The target was the S1 motif domain of polyribonucleotide nucleotidyltransferase from Bdellovibrio bacteriovorus. The site covered a face of its β-strands, together with neighbouring loops and a few helical residues.

Target sequence: GKTYKGRIVKIAEFGAFVEILPNTQGLLHISEISNERVRAVSDVLKEGEIIDVKVLEVDRSGRVKLSRK

Starting antibody Fv: VH: QVQLQQSGPRLVRPSQTLSLTCAISGDSITSSPSILSWIRQSPSRGLEWLGRTLYDRGPTNDYAVSVKSRITVNPDTSRNQFTLQLNSVTPEDTALYYCARVQFDSKILSKVKGFYWGQGTLVTVSS VL: QSALTQPASVSGSPGQSITISCTGTSSDIVDLNPVNWYQQHPDKAPKVLLYEVSKRASGVSSRFSGSKSGNTASLTISGLQAEDQADYHCSSATPSYERVFGGGTKLTVL

The two are predicted to dock like this:
């Protein structure tokens, strides 16, 4: 549940890939971007942008699940 | 070699539930993040995306509006497979059904590692 | 009804180049909702040729290239060969996270 600064490395229709630490990327699913409905990921996020994200889970390989809610 | 092998019934009666299975061999469903999808093809509607589970340590599902009230896509990591359930079928659900996987790299999640499709299962819905 | 329009058929002779268009009715094709292209031979599953508009899938010949301008994506096949005769599909994404396919294009090599 901790919050980190993350950089958007790629946008897809289902969400964004976010780098939060060196060699650590997570997927921010479109449903986790906002409490309000998001029409398209590209409407609210841009590649290269720095955002605040919450880490929901970390697996043993260091992969993370993310939210911006 | 990674392969997707489909199984399931070829004839289903109207109002019943269509259940299809897509088994993955040559790699684990959990080895890296993946999009696990079901797509169908018919002469009248062409290729039609039905839904997916984005599997990354757990499923996140998205379904086509046209079937959203009737569809479930379930990964089963213990059997290394994922399933399609489509409830209350009608003859309009007659189609060739495909499963597909888009696999991402386990280190650089944003990089696509591979694309895989099952062989297809022709399902007829009729009395 | 498909949100992506493709020509029903195109034809070309061996050695020529052909282009197949895929035109959307929404701005999703214009920027970050990437277009994929698929080749489908008779009685076979589709095969991904290109993803993210212009990236070739592993093992796909450099004769296949892709581009996008405005609401139209294009697949170009150069040095046309007999084995290129197949159906070609495009897909893109909607804001509702759905993947949608074009109606398909039958390529005939004469």
């Amino acid at each position: 549940g901790k919050t980190y600064k993350g950089r958007i490395v790629k946008i897809a229709e289902f969400g964004a890939f976010v780098e939060i630490l060196p060699n650590t990327q997570g997927l921010l699913h479109i449903s986790e971007i906002s409490n309000e409905r998001v029409r398209a990921v590209s409407d609210v996020l841009k590649e290269g942008e720095i955002i605040d994200v919450k880490v929901l889970e970390v697996d043993r390989s260091g992969r993370v699940k993310l939210s911006r809610k | 070699q990674v392969q997707l092998q489909q199984s399931g019934p070829r004839l289903v009666r109207p109002s019943q539930t269509l259940s299809l299975t897509c088994a993955i061999s040559g790699d684990s469903i959990t080895s890296s993040p993946s999009i696990l999808s079901w797509i169908r093809q018919s002469p009248s509607r062409g290729l039609e995306w039905l839904g997916r589970t984005l599997y990354d340590r757990g499923p996140t599902n998205d379904y086509a509006v046209s079937v959203k009230s009737r569809i479930t896509v379930n990964p089963d990591t213990s059997r290394n497979q994922f399933t399609l359930q489509l409830n209350s079928v009608t003859p309009e659900d007659t189609a060739l059904y495909y499963c597909a996987r888009v696999q991402f790299d386990s280190k650089i999640l944003s990089k696509v590692k591979g694309f895989y499709w099952g062989q297809g299962t022709l399902v007829t819905v009729s009395s | 009804q498909s949100a992506l329009t493709q020509p029903a058929s195109v034809s070309g002779s061996p050695g020529q180049s052909i282009t197949i268009s895929c035109t959307g009715t929404s701005s999703d094709i214009v920027d970050l909702n990437p277009v994929n292209w698929y080749q489908q031979h008779p009685d076979k599953a589709p095969k991904v040729l290109l993803y993210e508009v212009s990236k070739r899938a592993s093992g796909v010949s450099s004769r296949f290239s892709g581009s996008k301008s405005g609401n139209t994506a294009s697949l170009t096949i150069s040095g046309l060969q007999a084995e290129d005769q197949a159906d070609y599909h495009c897909s893109s994404a909607t804001p509702s996270y759905e993947r949608v396919f074009g109606g398909g294009t039958k390529l005939t090599v004469l």

Every statement about binding here rests on computation, since neither the structures nor the outcomes were measured. Numbering is sequential along each chain, and binder residues are marked VH or VL.

The site had a hydrophobic patch of Phe14, Phe17 and Leu27, and charged residues including Lys10, Glu13, Arg39, Asp59 and Arg63. At the start, VH covered the patch and reached Asp59 and Arg63, VL met Glu13 and Arg39, and both chains touched Lys10.

The first step was VH R57T + VL P34F + VL T94L, and it would seem that this left predicted affinity higher. In CDR-H2, VH Arg57 had rested on target Asp59, whereas the shorter threonine also reached Arg63, Val64 and Lys65. In CDR-L1, VL Pro34 had only grazed target Glu13, while the phenylalanine lay along Ile11, Ala12 and Glu13. VL position 94 made no lasting contact in either form. Broader packing probably helped, though no single change could take the credit. All three entered the working design.

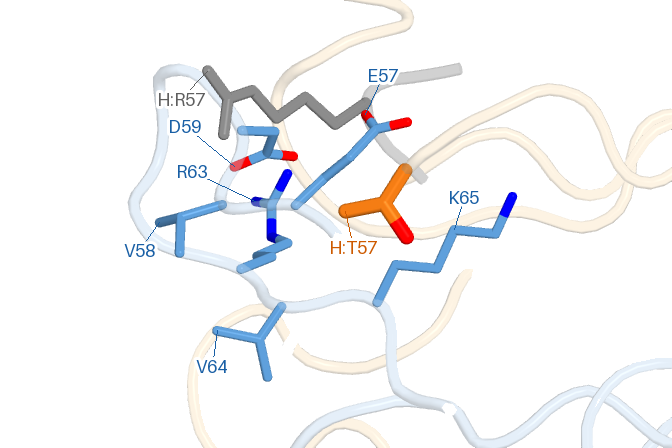
VH R57T beside target Asp59, Arg63, Val64 and Lys65, with the old side chain gray, the new one orange and target residues blue. Only one of the repeated predictions is pictured each time, with dashes for its possible hydrogen bonds; the text follows the consensus of the predictions, so the two can differ.

The VH S110R form of the binder gripped the target less tightly in the model. This CDR-H3 serine had nestled against target Lys10 and Phe17, with a backbone hydrogen bond to Gln25. Arginine instead touched Glu47 and bonded through its backbone to Lys10, and VH Leu109 also lost its bond to target Gln25. The long side chain apparently unseated the loop, and serine stayed.

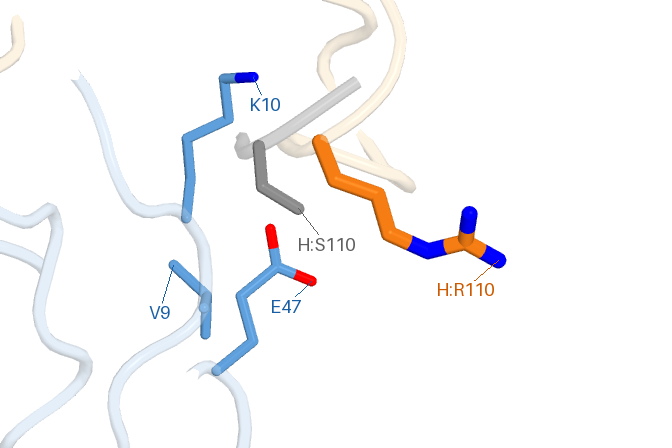
VH S110R near target Val9, Lys10 and Glu47, with the old binder laid onto the new pose.

For VL A93V, predicted binding was lower. Both side chains touched target Glu13 from CDR-L3, but with valine the backbone bonds from VH Leu109 and VH Ser110 to target Gln25 disappeared. Losses on the other chain suggested that the added bulk shifted the whole Fv. Alanine was retained.

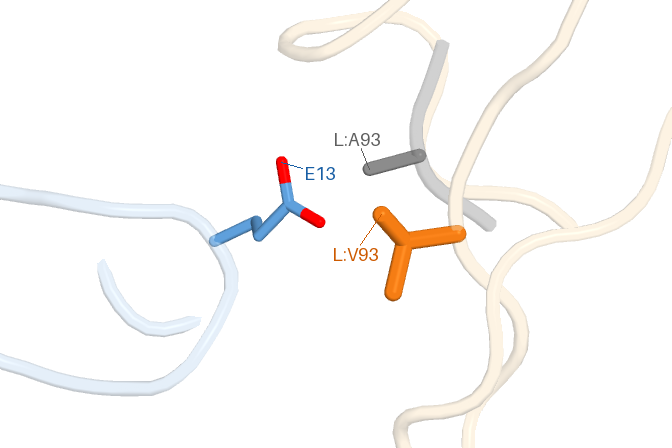
VL A93V beside target Glu13.

It would seem that VH S32E + VL A93N + VL R99K left computed affinity far lower. Previously VH Ser32 had brushed target Arg63, while VL Ala93 and VL Arg99 had both met target Glu13, the arginine through a salt bridge. The variant could not be placed reliably on the target, so no new contacts explained the result. Disturbance around Glu13 was one possibility, and none of the changes was kept.

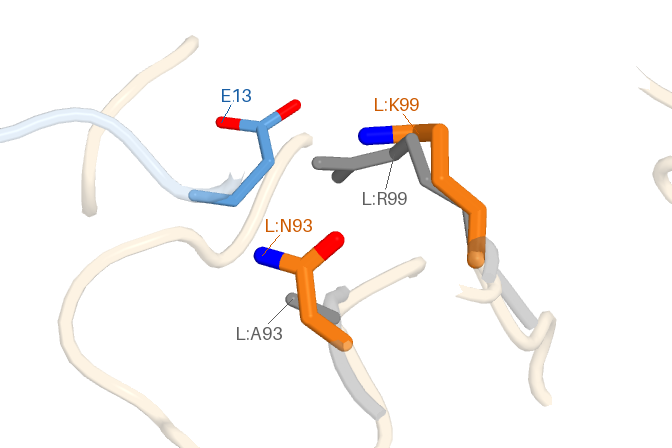
VL R99K and VL A93N beside target Glu13.

The VL E52D form was predicted to grip the target about as tightly as the working design. Aspartate, though one carbon shorter, preserved the salt bridge from CDR-L2 to target Lys10, so either acid seemed able to reach. Glutamate stayed.

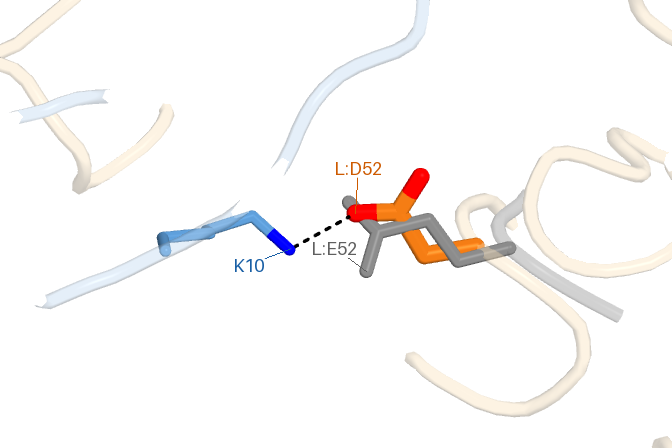
VL E52D beside target Lys10.

For VH T30Q + VL F34R + VL A93H, modelled binding was far lower. VH Thr30 had only skimmed target Ser61 and Arg63, but the VL changes removed the ring lying along target Ile11 to Glu13 and enlarged the alanine beside Glu13. Arginine might have seemed a natural partner for that glutamate, yet no trustworthy bound arrangement emerged. The cause remained unresolved, and the set was dropped.

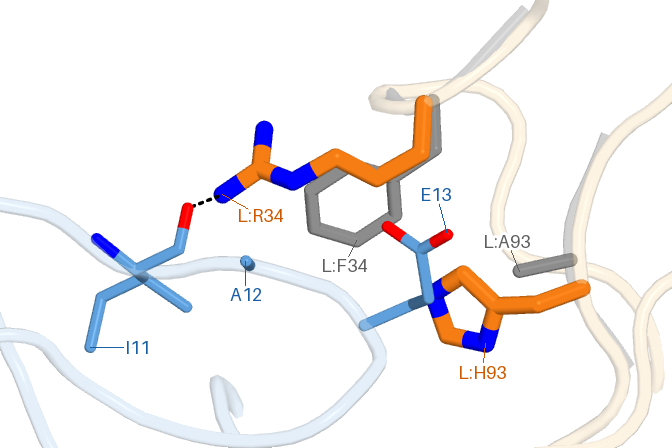
VL F34R and VL A93H near target Ile11, Ala12 and Glu13.

VH I108N + VL A93K appeared to leave predicted affinity far lower. VH position 108 gave up a faint contact with target Gln25. VL Lys93 still touched target Glu13 and bonded to the Arg39 backbone, but formed no salt bridge. The CDR-H3 backbone bonds to target Gln25 vanished just as they had with valine, again suggesting crowding at VL position 93, although the VH change may have contributed. Neither was carried forward.

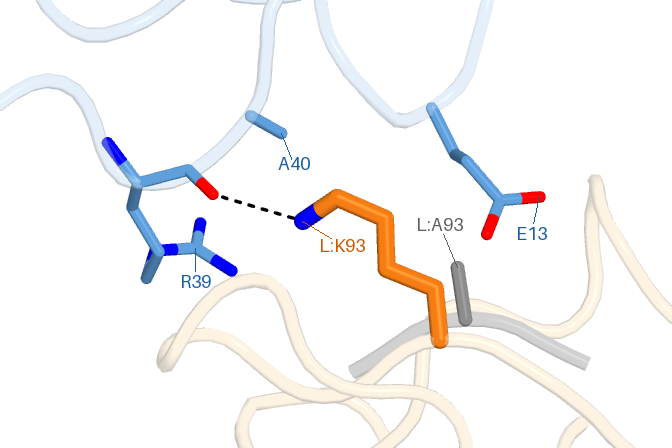
VL A93K near target Glu13, Arg39 and Ala40.

The VL R99G form held the target less tightly in the prediction. Glycine, with no side chain, lost both the packing and the salt bridge that arginine had offered target Glu13. New hydrogen bonds from VH Thr57 to target Glu57 and from VH Thr60 to target Lys65 evidently did not compensate, so arginine remained.

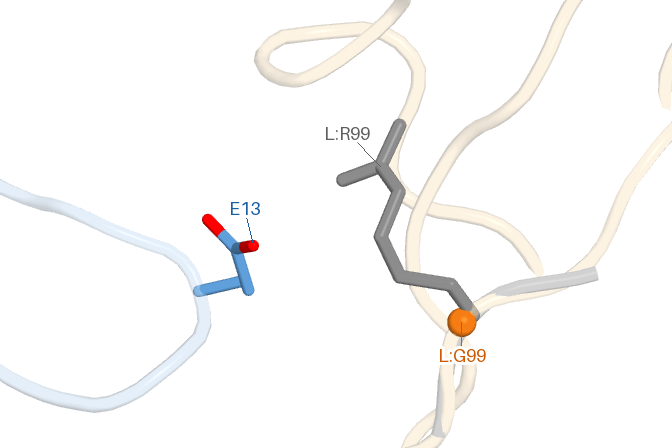
VL R99G beside target Glu13.

For VH D56F, computed binding to the target was higher. The aspartate had sat close to target Asp59, one negative charge beside another. Phenylalanine lay against target Gly26, Leu27, Arg63 and Val64 and made a backbone hydrogen bond to Arg63, while VH Thr57 gained a bond to target Glu57. The change probably both relieved repulsion and covered more of the hydrophobic patch. It joined the working design.

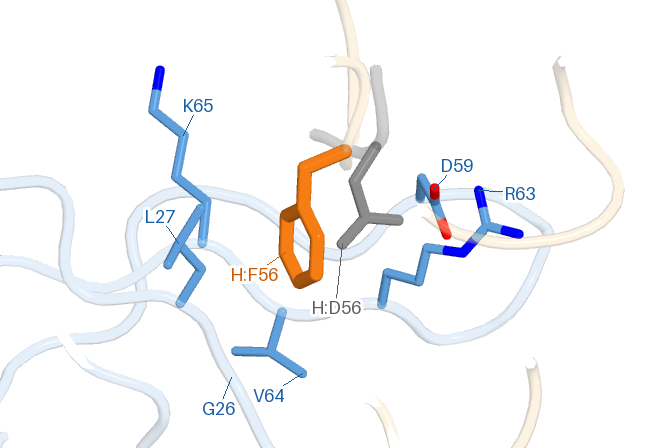
VH D56F among target Gly26, Leu27, Asp59, Arg63 and Val64.

It would seem that VH F56D + VH T57R + VL F34P, which restored three starting residues, left predicted affinity lower. VH Asp56 now formed a salt bridge with target Arg63, and VH Arg57 formed one with target Asp59. However, the packing of both aromatic rings was gone, as were backbone bonds from CDR-H1 to target Arg63 and from CDR-L1 to target Arg39. Surface salt bridges compete with water, which may explain why they did not cover the loss. The reversions were discarded.

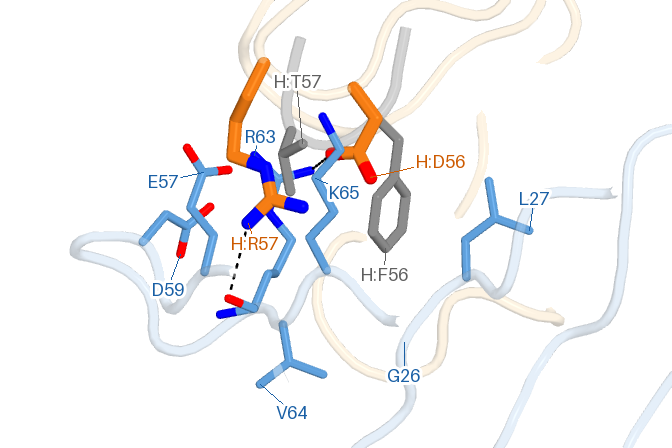
VH T57R and VH F56D near target Leu27, Glu57, Asp59 and Arg63.

The VH P33L form gripped the target more tightly in the model. In CDR-H1, proline had leaned on target Arg63, whereas leucine met Phe14 and Phe17. Some neighbouring contacts with Arg63 were lost too, but a nonpolar side chain against two aromatic rings seemed the better trade. Leucine was carried forward.

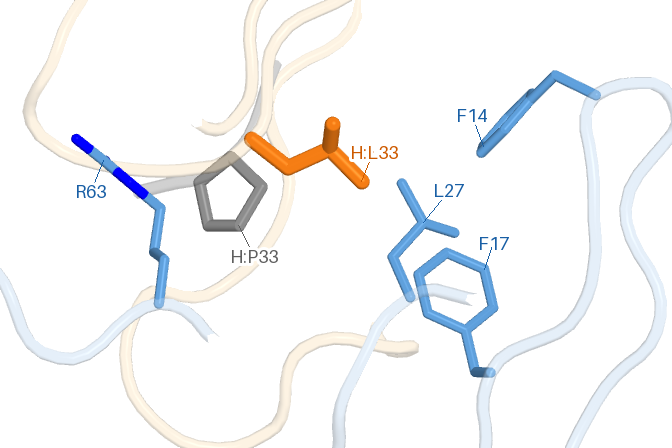
VH P33L near target Phe14, Phe17, Leu27 and Arg63.

For VL A57P, predicted binding was roughly steady. Neither residue made lasting contact with the target from this CDR-L2 position, so there was presumably little to gain or lose. The working design kept alanine.

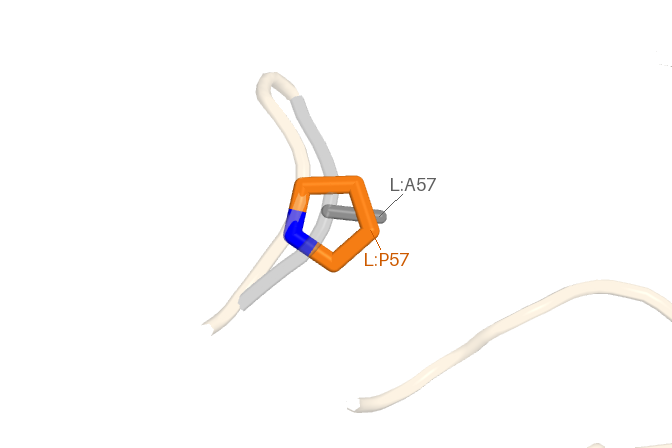
VL A57P, with no target residue close enough to be drawn.

VH L54F + VH I108S seemed to leave computed affinity far lower. VH position 54 still touched target Phe14, and VH position 108 still brushed target Gln25. Elsewhere, VH Leu33 came away from target Phe14, and VH Ser110 lost its backbone bonds to target Lys10 and Gln25. The larger ring may have crowded the patch, or the isoleucine may have supported CDR-H3, but the two effects could not be separated. Both changes were dropped.

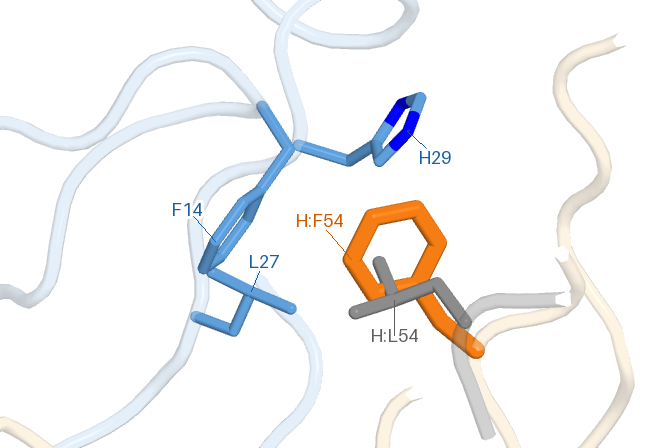
VH L54F near target Phe14, Leu27 and His29.

The VH F104L form was predicted to grip the target far less tightly. The CDR-H3 phenylalanine had pressed against both target Phe14 and Phe17, while leucine only just reached Phe17. Hydrophobic character alone was apparently insufficient here without the size and flat face of the ring. Phenylalanine stayed.

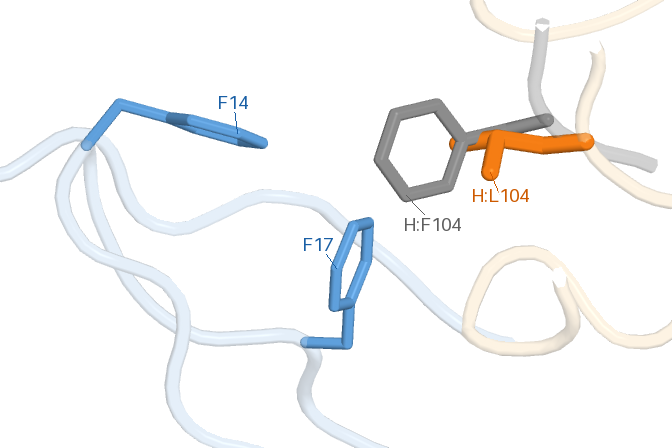
VH F104L beside target Phe14 and Phe17.

For VL N33D + VL P95N, modelled binding was higher. VL position 33 had no persistent contact before or after, and VL position 95 rested on target Arg39 in both forms. The gains appeared at VL Ser96, which now hydrogen-bonded to the backbones of target Glu13 and Val41 and touched Ile30. Removing the rigid proline may have let CDR-L3 settle closer, although neither change was tried alone. Both were kept.

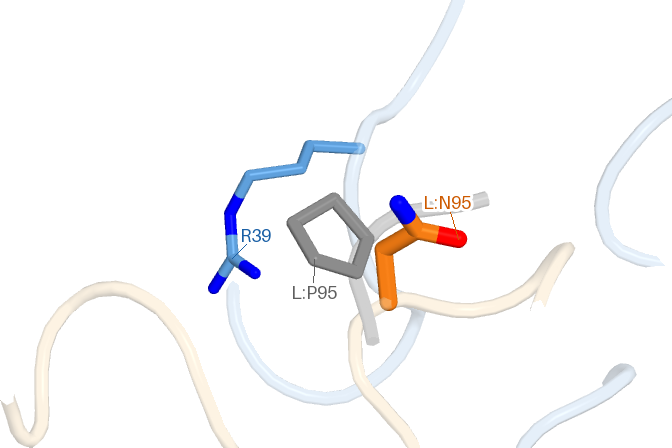
VL P95N beside target Arg39.

That working design was the best overall and was predicted to bind far better than the start. It carried VH P33L + D56F + R57T and VL N33D + P34F + T94L + P95N.

Final design: VH: QVQLQQSGPRLVRPSQTLSLTCAISGDSITSSLSILSWIRQSPSRGLEWLGRTLYFTGPTNDYAVSVKSRITVNPDTSRNQFTLQLNSVTPEDTALYYCARVQFDSKILSKVKGFYWGQGTLVTVSS VL: QSALTQPASVSGSPGQSITISCTGTSSDIVDLDFVNWYQQHPDKAPKVLLYEVSKRASGVSSRFSGSKSGNTASLTISGLQAEDQADYHCSSALNSYERVFGGGTKLTVL

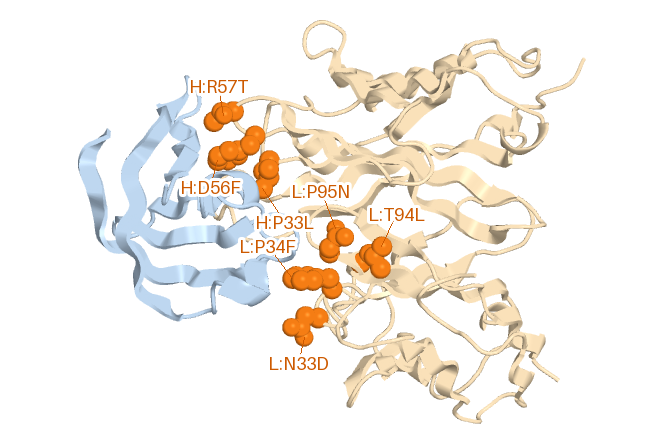
The final complex, with the target pale blue, the binder pale orange and the side chains that differ from the start as orange spheres.

Taken together, the predictions favored close nonpolar cover of the target's hydrophobic patch. That meant phenylalanine at VH 104 and leucine at VH 33 against target Phe14 and Phe17, and phenylalanine at VH 56 against target Leu27 and Arg63 to Lys65. Threonine at VH 57, phenylalanine at VL 34 and asparagine at VL 95 accompanied gains, though only in combination with other changes.

Around the patch, the predictions favored arginine at VL 99 for target Glu13 and accepted either acid at VL 52 for target Lys10. They preferred small residues, alanine at VL 93 and serine at VH 110, which seemed to keep the CDR-H3 backbone bonded to target Gln25. They disfavored extra bulk at those two positions, an acid at VH 56 beside target Asp59, and giving up aromatic packing, even in exchange for new salt bridges.